# Shaping a minibinder against a phage antirepressor protein

The starting design was an 84-residue minibinder that laid its second and third helices across a largely helical face of a phage antirepressor protein. All structures and effects on binding described here were computed, and none was measured.

Target sequence, possibly a single domain of the protein: MYKAKGYSDDWIEKRMRGIQVREQLTNEWKNRGVGGDKEYAILTAEISKATFGMNPSQYKKFKSLKRENLRDHMNDLELIFSMLGEASTTEIAKNKNTQGFIQNKTTAKQGGNVAGNARKELERKSEKRISTKQNYLTTPENQKALR

Starting binder sequence: MSEEFKEAKKKIKEFAKEKGKGNSPLFLVLEVALDEVEKVKRERGKGKISEEEREKLELLFEAILKKIPEIAAKVLKVILSLLD

Modelled complex:
């Protein structure tokens, strides 16, 4: 699937790892009393906003996406910071033994801030933004590498 | 993946298990960060990674390791050897 679209093996591995991190997070939310897709979407938006300064809808607009999956259009670093925010949220929820939507919304902000603070420090020292407008609608990352 | 990076991942997984942290999703993120080091070194070929690249990678690991301080010193030692 991704390989047929021209994505590199390295990128595919990161993308698959991100799916695992996301599944662990949603399983924690389920086990901690978060009430389904609407609440998951709100918590996901909190993590994204804290991590990147943009909720998923804003991020998609930033990348000129409509219905496409946002993470299929993230580069390696964007995927890593996405995973860091979600993995941190899972860890904080476990450590604090959070229950219910409100407590998990607080930990979603906290987990996203772990990744967001790291992102800001990296951007400051590198003088380059982590989030890019680049997408892969026509030119997947590995197509440039394979020339 | 080089044997060097496979061994590093194995060591880090062992450190995590010693501290009861083997199931933490932060180790998935740590493994991905190690893959990024390998990618950067592979792209440099026989050249050294730049100071900017090294600093970027060190900041990434610092952010991750803040959340798993129990193994941070051991993991950092492994990472620094890979960055050389």
């Amino acid at each position: 699937m991704y390989k047929a679209k021209g994505y590199s093996d390295d990128w595919i591995e990161k993308r698959m790892r991100g799916i695992q991190v996301r599944e662990q997070l949603t399983n924690e939310w389920k086990n901690r009393g978060v009430g389904g897709d609407k609440e998951y979407a709100i918590l996901t938006a909190e993590i994204s906003k804290a991590t990147f300064g943009m909720n998923p809808s804003q991020y998609k607009k930033f990348k000129s996406l409509k219905r496409e999956n946002l993470r299929d259009h993230m580069n390696d670093l964007e995927l890593i910071f996405s995973m860091l925010g979600e993995a941190s949220t899972t860890e904080i929820a476990k450590n604090k033994n959070t229950q219910g939507f409100i407590q998990n919304k607080t930990t979603a902000k906290q987990g996203g801030n772990v990744a967001g603070n790291a992102r800001k420090e990296l951007e400051r020292k590198s003088e380059k933004r982590i989030s890019t407008k680049q997408n892969y609608l026509t030119t997947p990352e590995n197509q440039k590498a394979l020339r | 993946m080089s044997e060097e990076f496979k061994e590093a991942k194995k060591k880090i997984k062992e450190f995590a298990k010693e501290k009861g942290k083997g199931n933490s999703p932060l180790f998935l993120v740590l493994e991905v960060a190690l893959d990024e080091v390998e990618k950067v070194k592979r792209e440099r070929g026989k050249g050294k990674i730049s100071e900017e690249e090294r600093e970027k990678l060190e900041l990434l690991f610092e952010a991750i390791l803040k959340k798993i301080p129990e193994i941070a010193a051991k993991v950092l030692k492994v990472i620094l050897s890979l960055l050389d």

On binder helix 2, P25, L26, L28, V29 and V32 covered a surface that included target V21, I80, M83, L84 and A87. Binder E31, E36, K39 and R42 formed salt bridges with target R17, K14, D76 and D10, respectively, and S24 in the preceding loop hydrogen-bonded to target E91. From helix 3, K56, L59 and L60 reached target L77, I80, E121 and L122.

Each round modified the best design so far, called the reference, and was judged against it. Replacements always refer to the binder.

## The nonpolar face of helix 2

In round 1, L28->I on helix 2 was predicted to boost binding greatly, and it became the reference. Leucine had rested against target R17, Q20 and V21, whereas isoleucine kept only R17 and V21. With no new partner involved, its compact, branched shape may simply have fitted better against the valine and the hydrocarbon stem of the arginine.

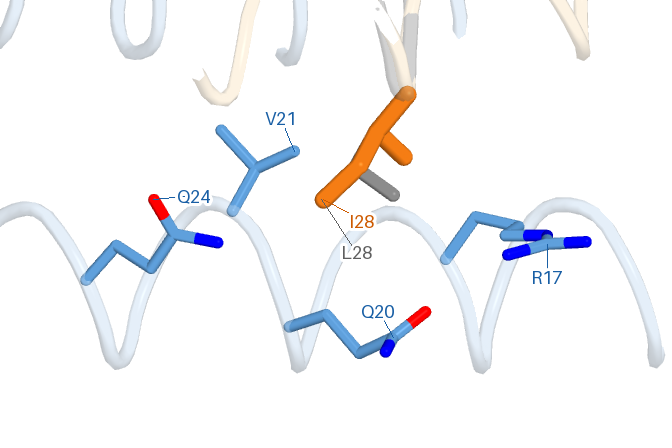
L28->I beside target R17, Q20, V21 and Q24, with the old side chain gray, the new one orange and target residues blue. Each close-up shows one of several predicted models, with close polar atoms joined by dashes; some don't hold up in repeat predictions, and the text doesn't count them.

Round 2 made V32->L, a turn farther along helix 2, and scored far below the reference. Leucine retained valine's contacts with target K14, R17 and M83 but lost I80. Both side chains are hydrophobic, so the problem was probably size or shape. Valine stayed.

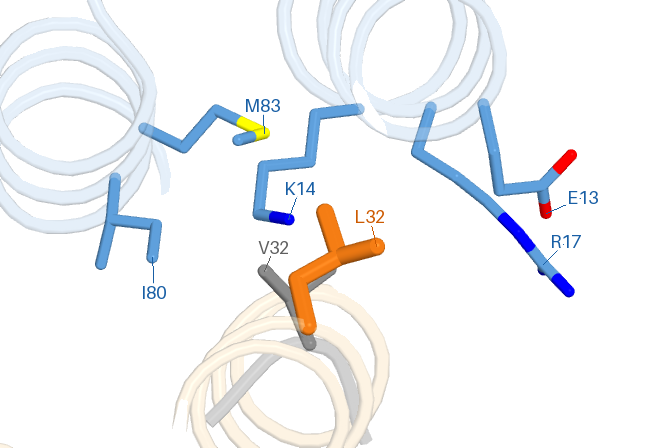
V32->L among target K14, R17, I80 and M83.

Round 3 combined P25->L on helix 2 with A63->T and K67->S on helix 3, a set expected to reduce affinity and not kept. Leucine met target V21, Q24, A87 and T90, just as proline did in the reference. Threonine leaned on target A118, which alanine had only grazed, while the short serine gave up most of lysine's contact with target V114. The cost could not be assigned to any one replacement.

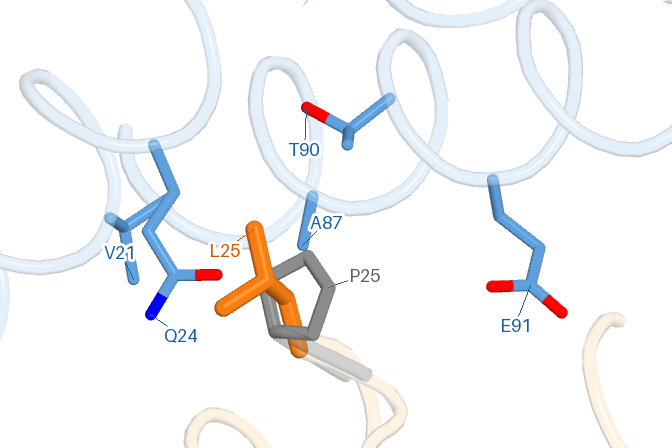
P25->L with target V21, Q24, A87 and T90.

## Helix 2 and the charged patch

Round 4 joined I28->Y and K39->H on helix 2 to K67->I on helix 3. The variant scored below the reference and was set aside. Tyrosine exchanged target R17 for Q20 while keeping V21, and histidine lost the salt bridge to target D76. Isoleucine at 67 added target S88 and E91 to the existing V114 contact, but this broader footprint apparently did not offset the other changes.

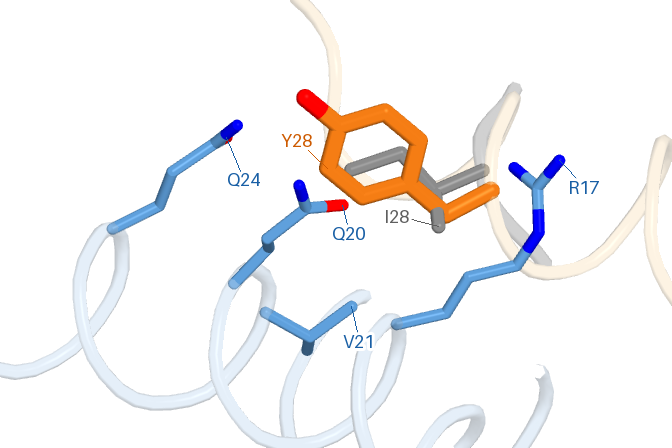
I28->Y near target R17, Q20, V21 and Q24.

In round 5, E36->Q and K39->R on helix 2, with K67->H on helix 3, left predicted binding about level, so the reference stood. Glutamine turned the salt bridge with target K14 into a hydrogen bond and removed a negative charge beside target D76. Arginine preserved the bridge to D76 and reached target D10, but approached the positive K14. Histidine touched target I92 as well as V114. Gains and losses may have cancelled, or each may have mattered little.

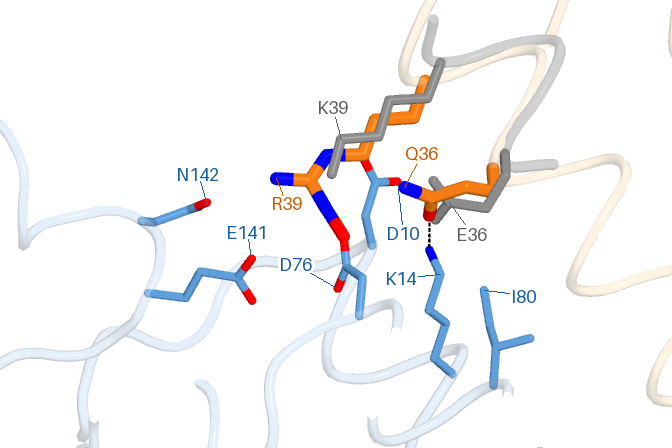
E36->Q and K39->R with target D10, K14, D76 and I80.

Round 6 brought V32->Q and E36->D on helix 2 together with K56->W on helix 3. It was predicted to diminish binding severely and was dropped. Previously, V32 had nestled against target K14, R17, I80 and M83, E36 had paired with target K14, and K56 had lain against target L122. The variant could not be placed reliably, leaving its contacts unknown. A polar amide at the largely nonpolar site of V32 was one plausible cause.

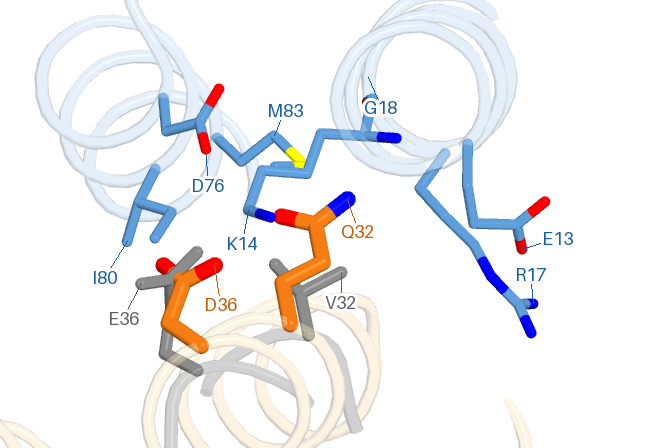
E36->D and V32->Q superimposed on the reference pose, near target K14, R17, D76, I80 and M83.

## Where both helices met the target

Round 7 paired N23->S, in the loop before helix 2, with L59->I on helix 3. The pair was expected to enhance affinity and was carried forward. Serine, like asparagine, only skimmed target Q24. Position 59 shifted from target E121 and K125 to A118, E121 and L122, while binder K67 reached target I92 and binder K39 drew near the like-charged target K14. The more hydrophobic surroundings of I59 offered a likely explanation, although that replacement was never tested alone.

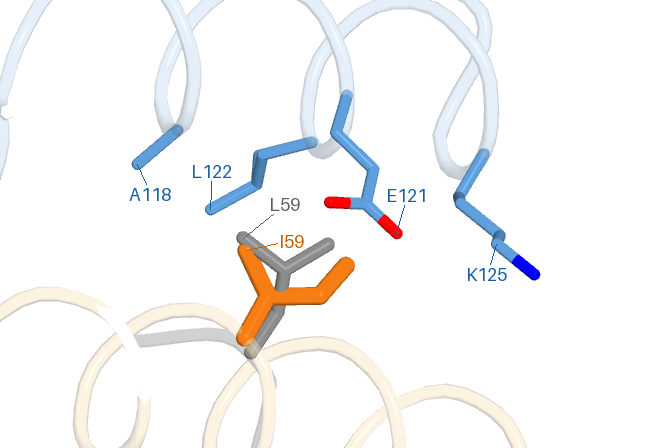
L59->I with target A118, E121, L122 and K125.

With E36->K and K39->Y on helix 2 and A63->S on helix 3, round 8 scored far below the reference and was discarded. The salt bridges to target K14 and D76 both disappeared: the new lysine lay along target L77 and I80, and tyrosine only brushed target D10. Serine remained as peripheral as alanine, and binder I59 lost target A118. Reversing the charge next to target K14 may have been especially costly.

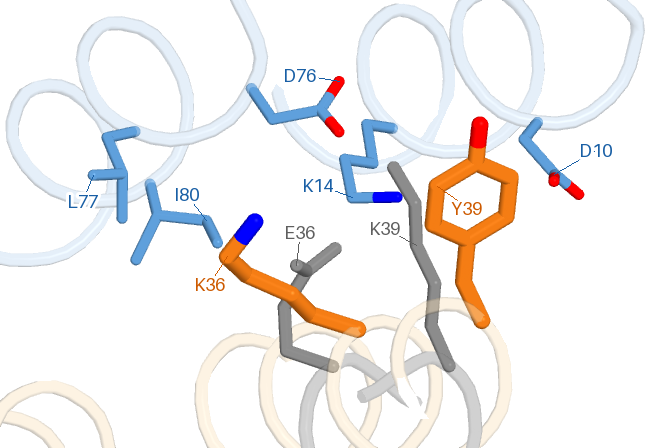
E36->K and K39->Y near target D10, K14, D76, L77 and I80.

Round 9 changed only L60->R on helix 3, which was predicted to diminish binding sharply. Leucine had sat against target I80, but arginine found no lasting partner, and the binder adopted a different pose. This suggested that the hydrophobic site could not accommodate a long, charged side chain. L60 was retained.

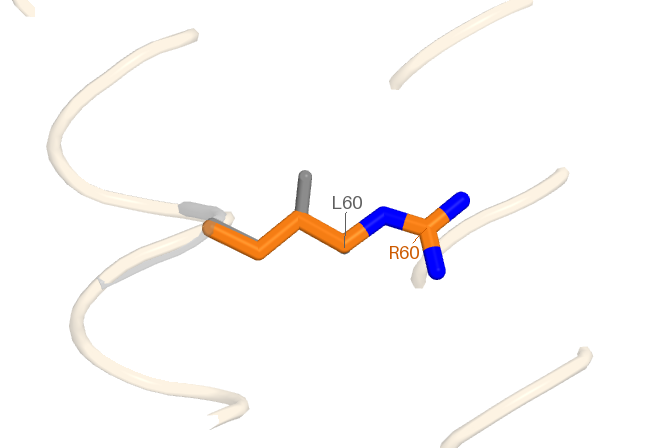
L60->R with the earlier binder superimposed on the new pose, and no target residue near enough to draw.

## The site beside target R17 and V21

In round 10, I28->W on helix 2 was expected to reduce affinity and was not adopted. Tryptophan spread beyond target R17 and V21 to Q20 and Q24, yet binder S24 lost its hydrogen bond to target E91 and binder K67 left target I92. The bulky ring may have gained local contact by disturbing the fit elsewhere.

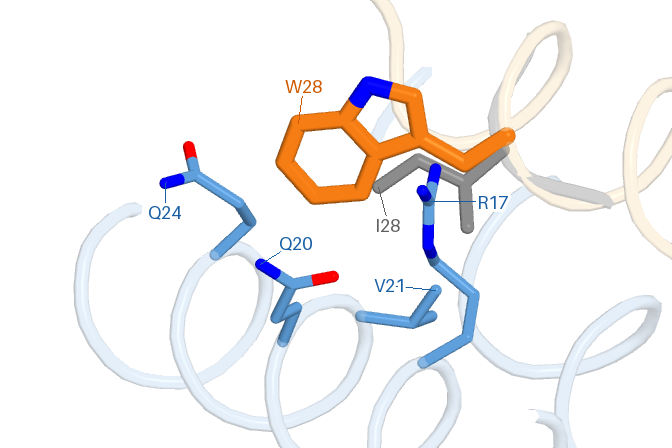
I28->W beside target R17, Q20, V21 and Q24.

Round 11 made I28->Q at the same site and scored far below the reference, which kept its isoleucine. No dependable pose emerged to compare with the old contacts on target R17 and V21. Alongside the leucine and tryptophan results, this suggested that the position needed both hydrophobicity and a compact shape.

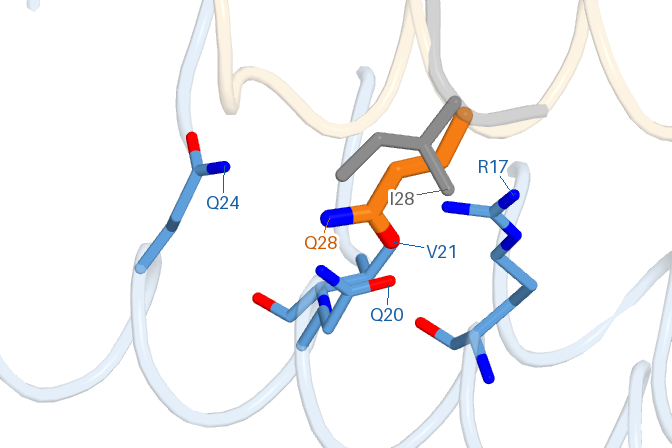
I28->Q overlaid on the reference pose, with target R17, Q20, V21 and Q24.

## The loop and helix 3 around target E91

Round 12 combined the loop replacements K21->H and S24->N with K56->L on helix 3. It was predicted to diminish binding strongly and went no further. Histidine lost the salt bridge that K21 made to target E91 in the reference, and asparagine touched E91 without serine's hydrogen bond. Because leucine preserved the contact with target L122, the lost polar interactions seemed the likelier cause.

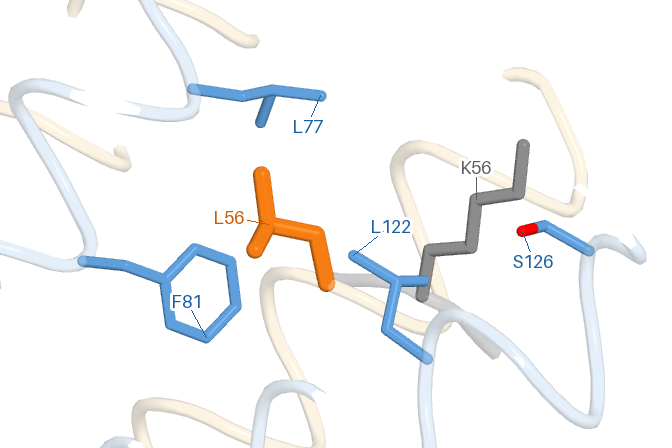
K56->L with target L77, F81, L122 and S126.

Round 13 introduced G22->E in the loop, E31->Q on helix 2 and K67->Q on helix 3. This design scored above the reference and took its place. Position 22 had no persistent partner before or after, and position 31, by then only at the fringe of target R17, remained there. Glutamine at 67 kept target V114 but let go of I92. These contacts did not explain the improvement.

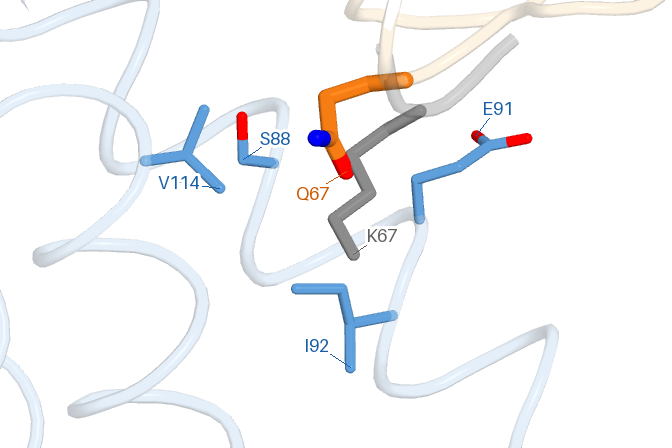
K67->Q near target S88, E91, I92 and V114.

In round 14, K21->Y and I49->L in the loops, with A33->L on helix 2, were expected to enhance affinity, and all entered the reference. Tyrosine gave up the salt bridge to target E91, and position 49 stayed off the interface. Leucine at 33 reached target I80, where alanine had offered no stable contact. Elsewhere, binder L60 gained target F81 and binder K39 gained target D10, which the like-charged binder E43 also approached. Binder V29 and E36 lost their packing against target L84 and K14, respectively. Better hydrophobic coverage of I80 and F81 plausibly outweighed the losses.

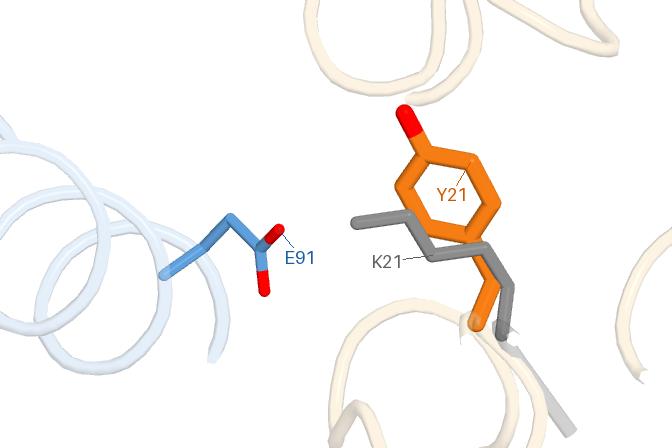
K21->Y beside target E91.

## The edge near target D10 and D76

Round 15 isolated K39->A on helix 2 and scored about even with the reference, so lysine stayed. Alanine lost the salt bridge to target D76 and most contact with D10, but also removed a positive charge near target K14, while binder E43 picked up target R147. The lysine thus appeared to offer little net benefit, making the loss of its bridge a weak explanation for rounds 4 and 8.

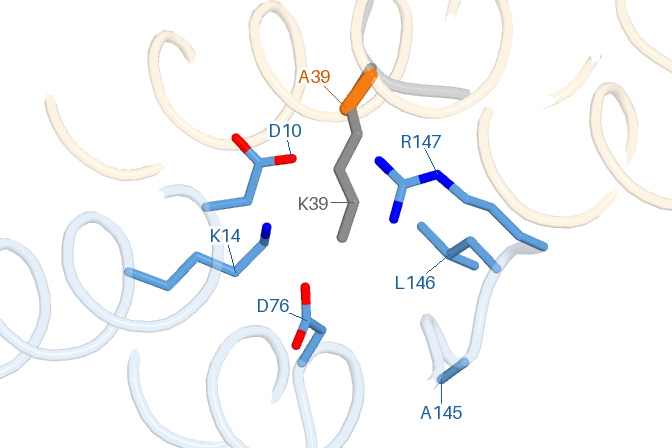
K39->A with target D10, K14, D76 and R147.

## The surface around target L84 and A118

Round 16 placed A63->E and Q67->D on helix 3. The pair was predicted to diminish binding greatly and was rejected. In the reference, A63 had settled against target L84 and Q67 hydrogen-bonded to target S88. Both interactions vanished, leaving glutamate just within reach of target V114 and A118, and aspartate of S88 and E91. Carboxylates probably suited neither the nonpolar surface nor the neighborhood of the acidic E91.

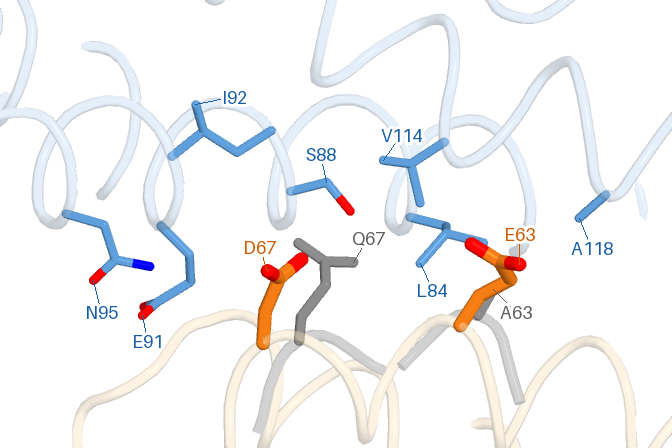
Q67->D and A63->E among target L84, S88, E91, V114 and A118.

Round 17 made L26->F and L33->P on helix 2 and A63->D on helix 3, and scored far below the reference, which remained unchanged. Phenylalanine extended leucine's contacts from target A87 and E91 to L84 and S88. Proline largely withdrew from target I80, and aspartate left target L84 for A118, close to the negative E121. Binder S24, E36 and K39 also lost their links to target E91, I80 and D76, respectively. Proline lacks the backbone hydrogen that a helix uses for bonding, so a mid-helix distortion could have added to the charge repulsion.

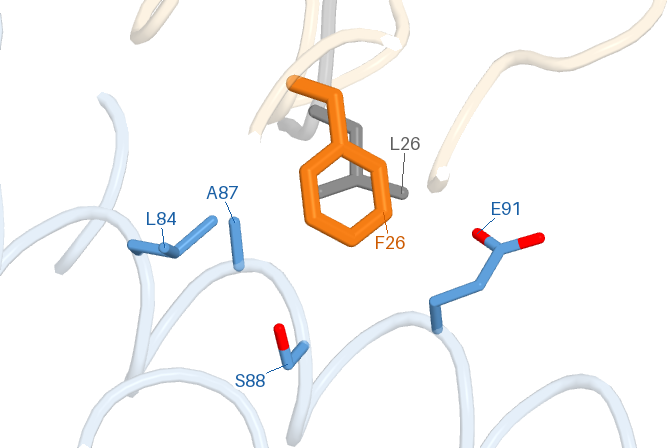
L26->F with target L84, A87, S88 and E91.

In round 18, I28->E and R42->K on helix 2, with I59->Q on helix 3, were expected to reduce affinity markedly and were not kept. Glutamate traded packing against target R17 and V21 for a salt bridge to R17, which binder D35 also engaged. Lysine failed to maintain arginine's bridge to target D10, and glutamine moved from target A118, E121 and L122 to K125. The new charge pairs apparently could not make up for these losses.

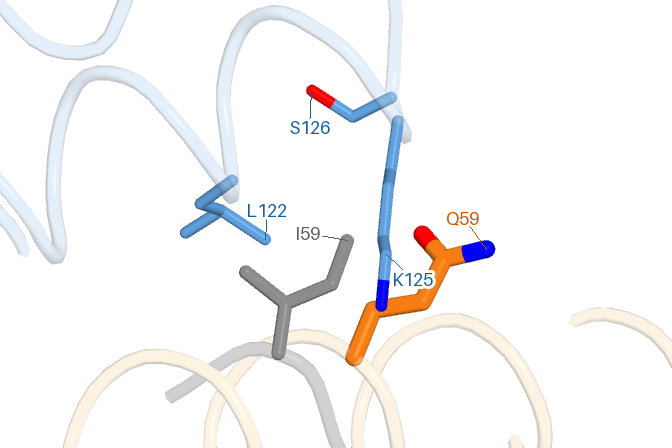
I59->Q near target L122, K125 and S126, with the earlier binder superimposed on the new pose.

Round 19 combined E43->R on helix 2 with E52->D and I59->T on helix 3. It scored below the reference and was set aside. Arginine removed a negative charge near target D10, but neighboring binder R42 lost its bridge to that residue. Position 52 stayed marginal, near target S126. Threonine held target A118 but lost E121 and L122, suggesting that a smaller, more polar side chain covered this patch less well despite sharing isoleucine's branching.

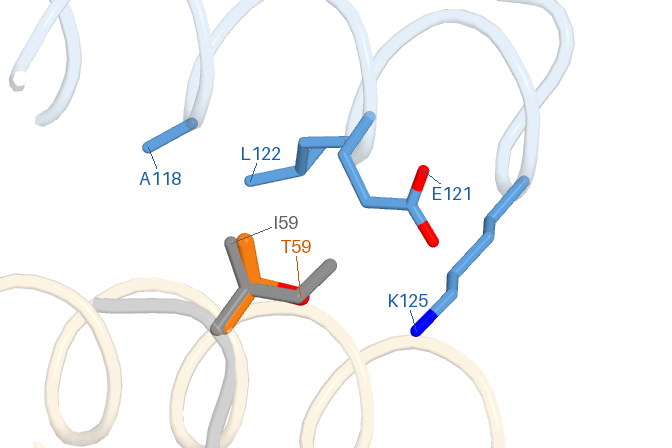
I59->T with target A118, E121, L122 and K125.

## The interface as a whole

The best design was the reference from round 14, which scored far above the start and had a confidently predicted interface. It carried K21->Y, G22->E, N23->S, L28->I, E31->Q, A33->L, I49->L, L59->I and K67->Q.

Final binder sequence: MSEEFKEAKKKIKEFAKEKGYESSPLFIVLQVLLDEVEKVKRERGKGKLSEEEREKLEILFEAILKQIPEIAAKVLKVILSLLD

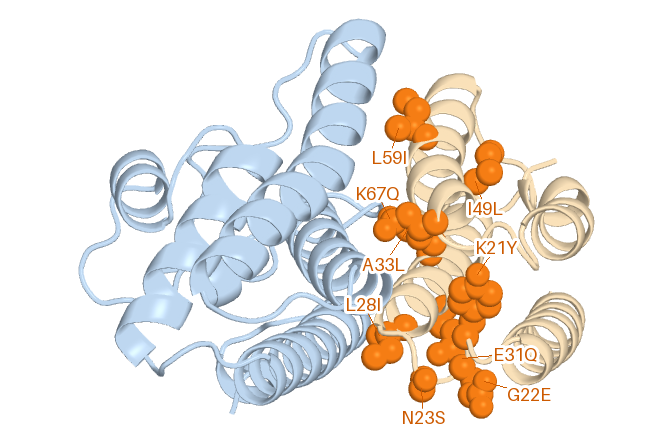
The final complex, with the target pale blue, the binder pale orange and side chains that differ from the start as orange spheres.

The predictions favored closely fitted hydrophobic side chains. Single replacements gave the clearest evidence, for isoleucine at binder position 28 against target R17 and V21, valine at 32 beside target M83, and leucine at 60 against target I80. Combined replacements gave less direct support to leucine at 33, isoleucine at 59 and a small alanine at 63.

Around that center, the favored design kept binder P25 and L26 over target A87, hydrogen bonds from binder S24 and Q67 to target E91 and S88, and salt bridges from binder E36 and R42 to target K14 and D10. Position 39 appeared tolerant. The predictions argued against bulky or polar residues at 28, a longer side chain at 32 and arginine at 60. With less certainty, they also disfavored proline at 33, a positive charge at 36, polar residues at 59 and acidic ones at 63 or 67.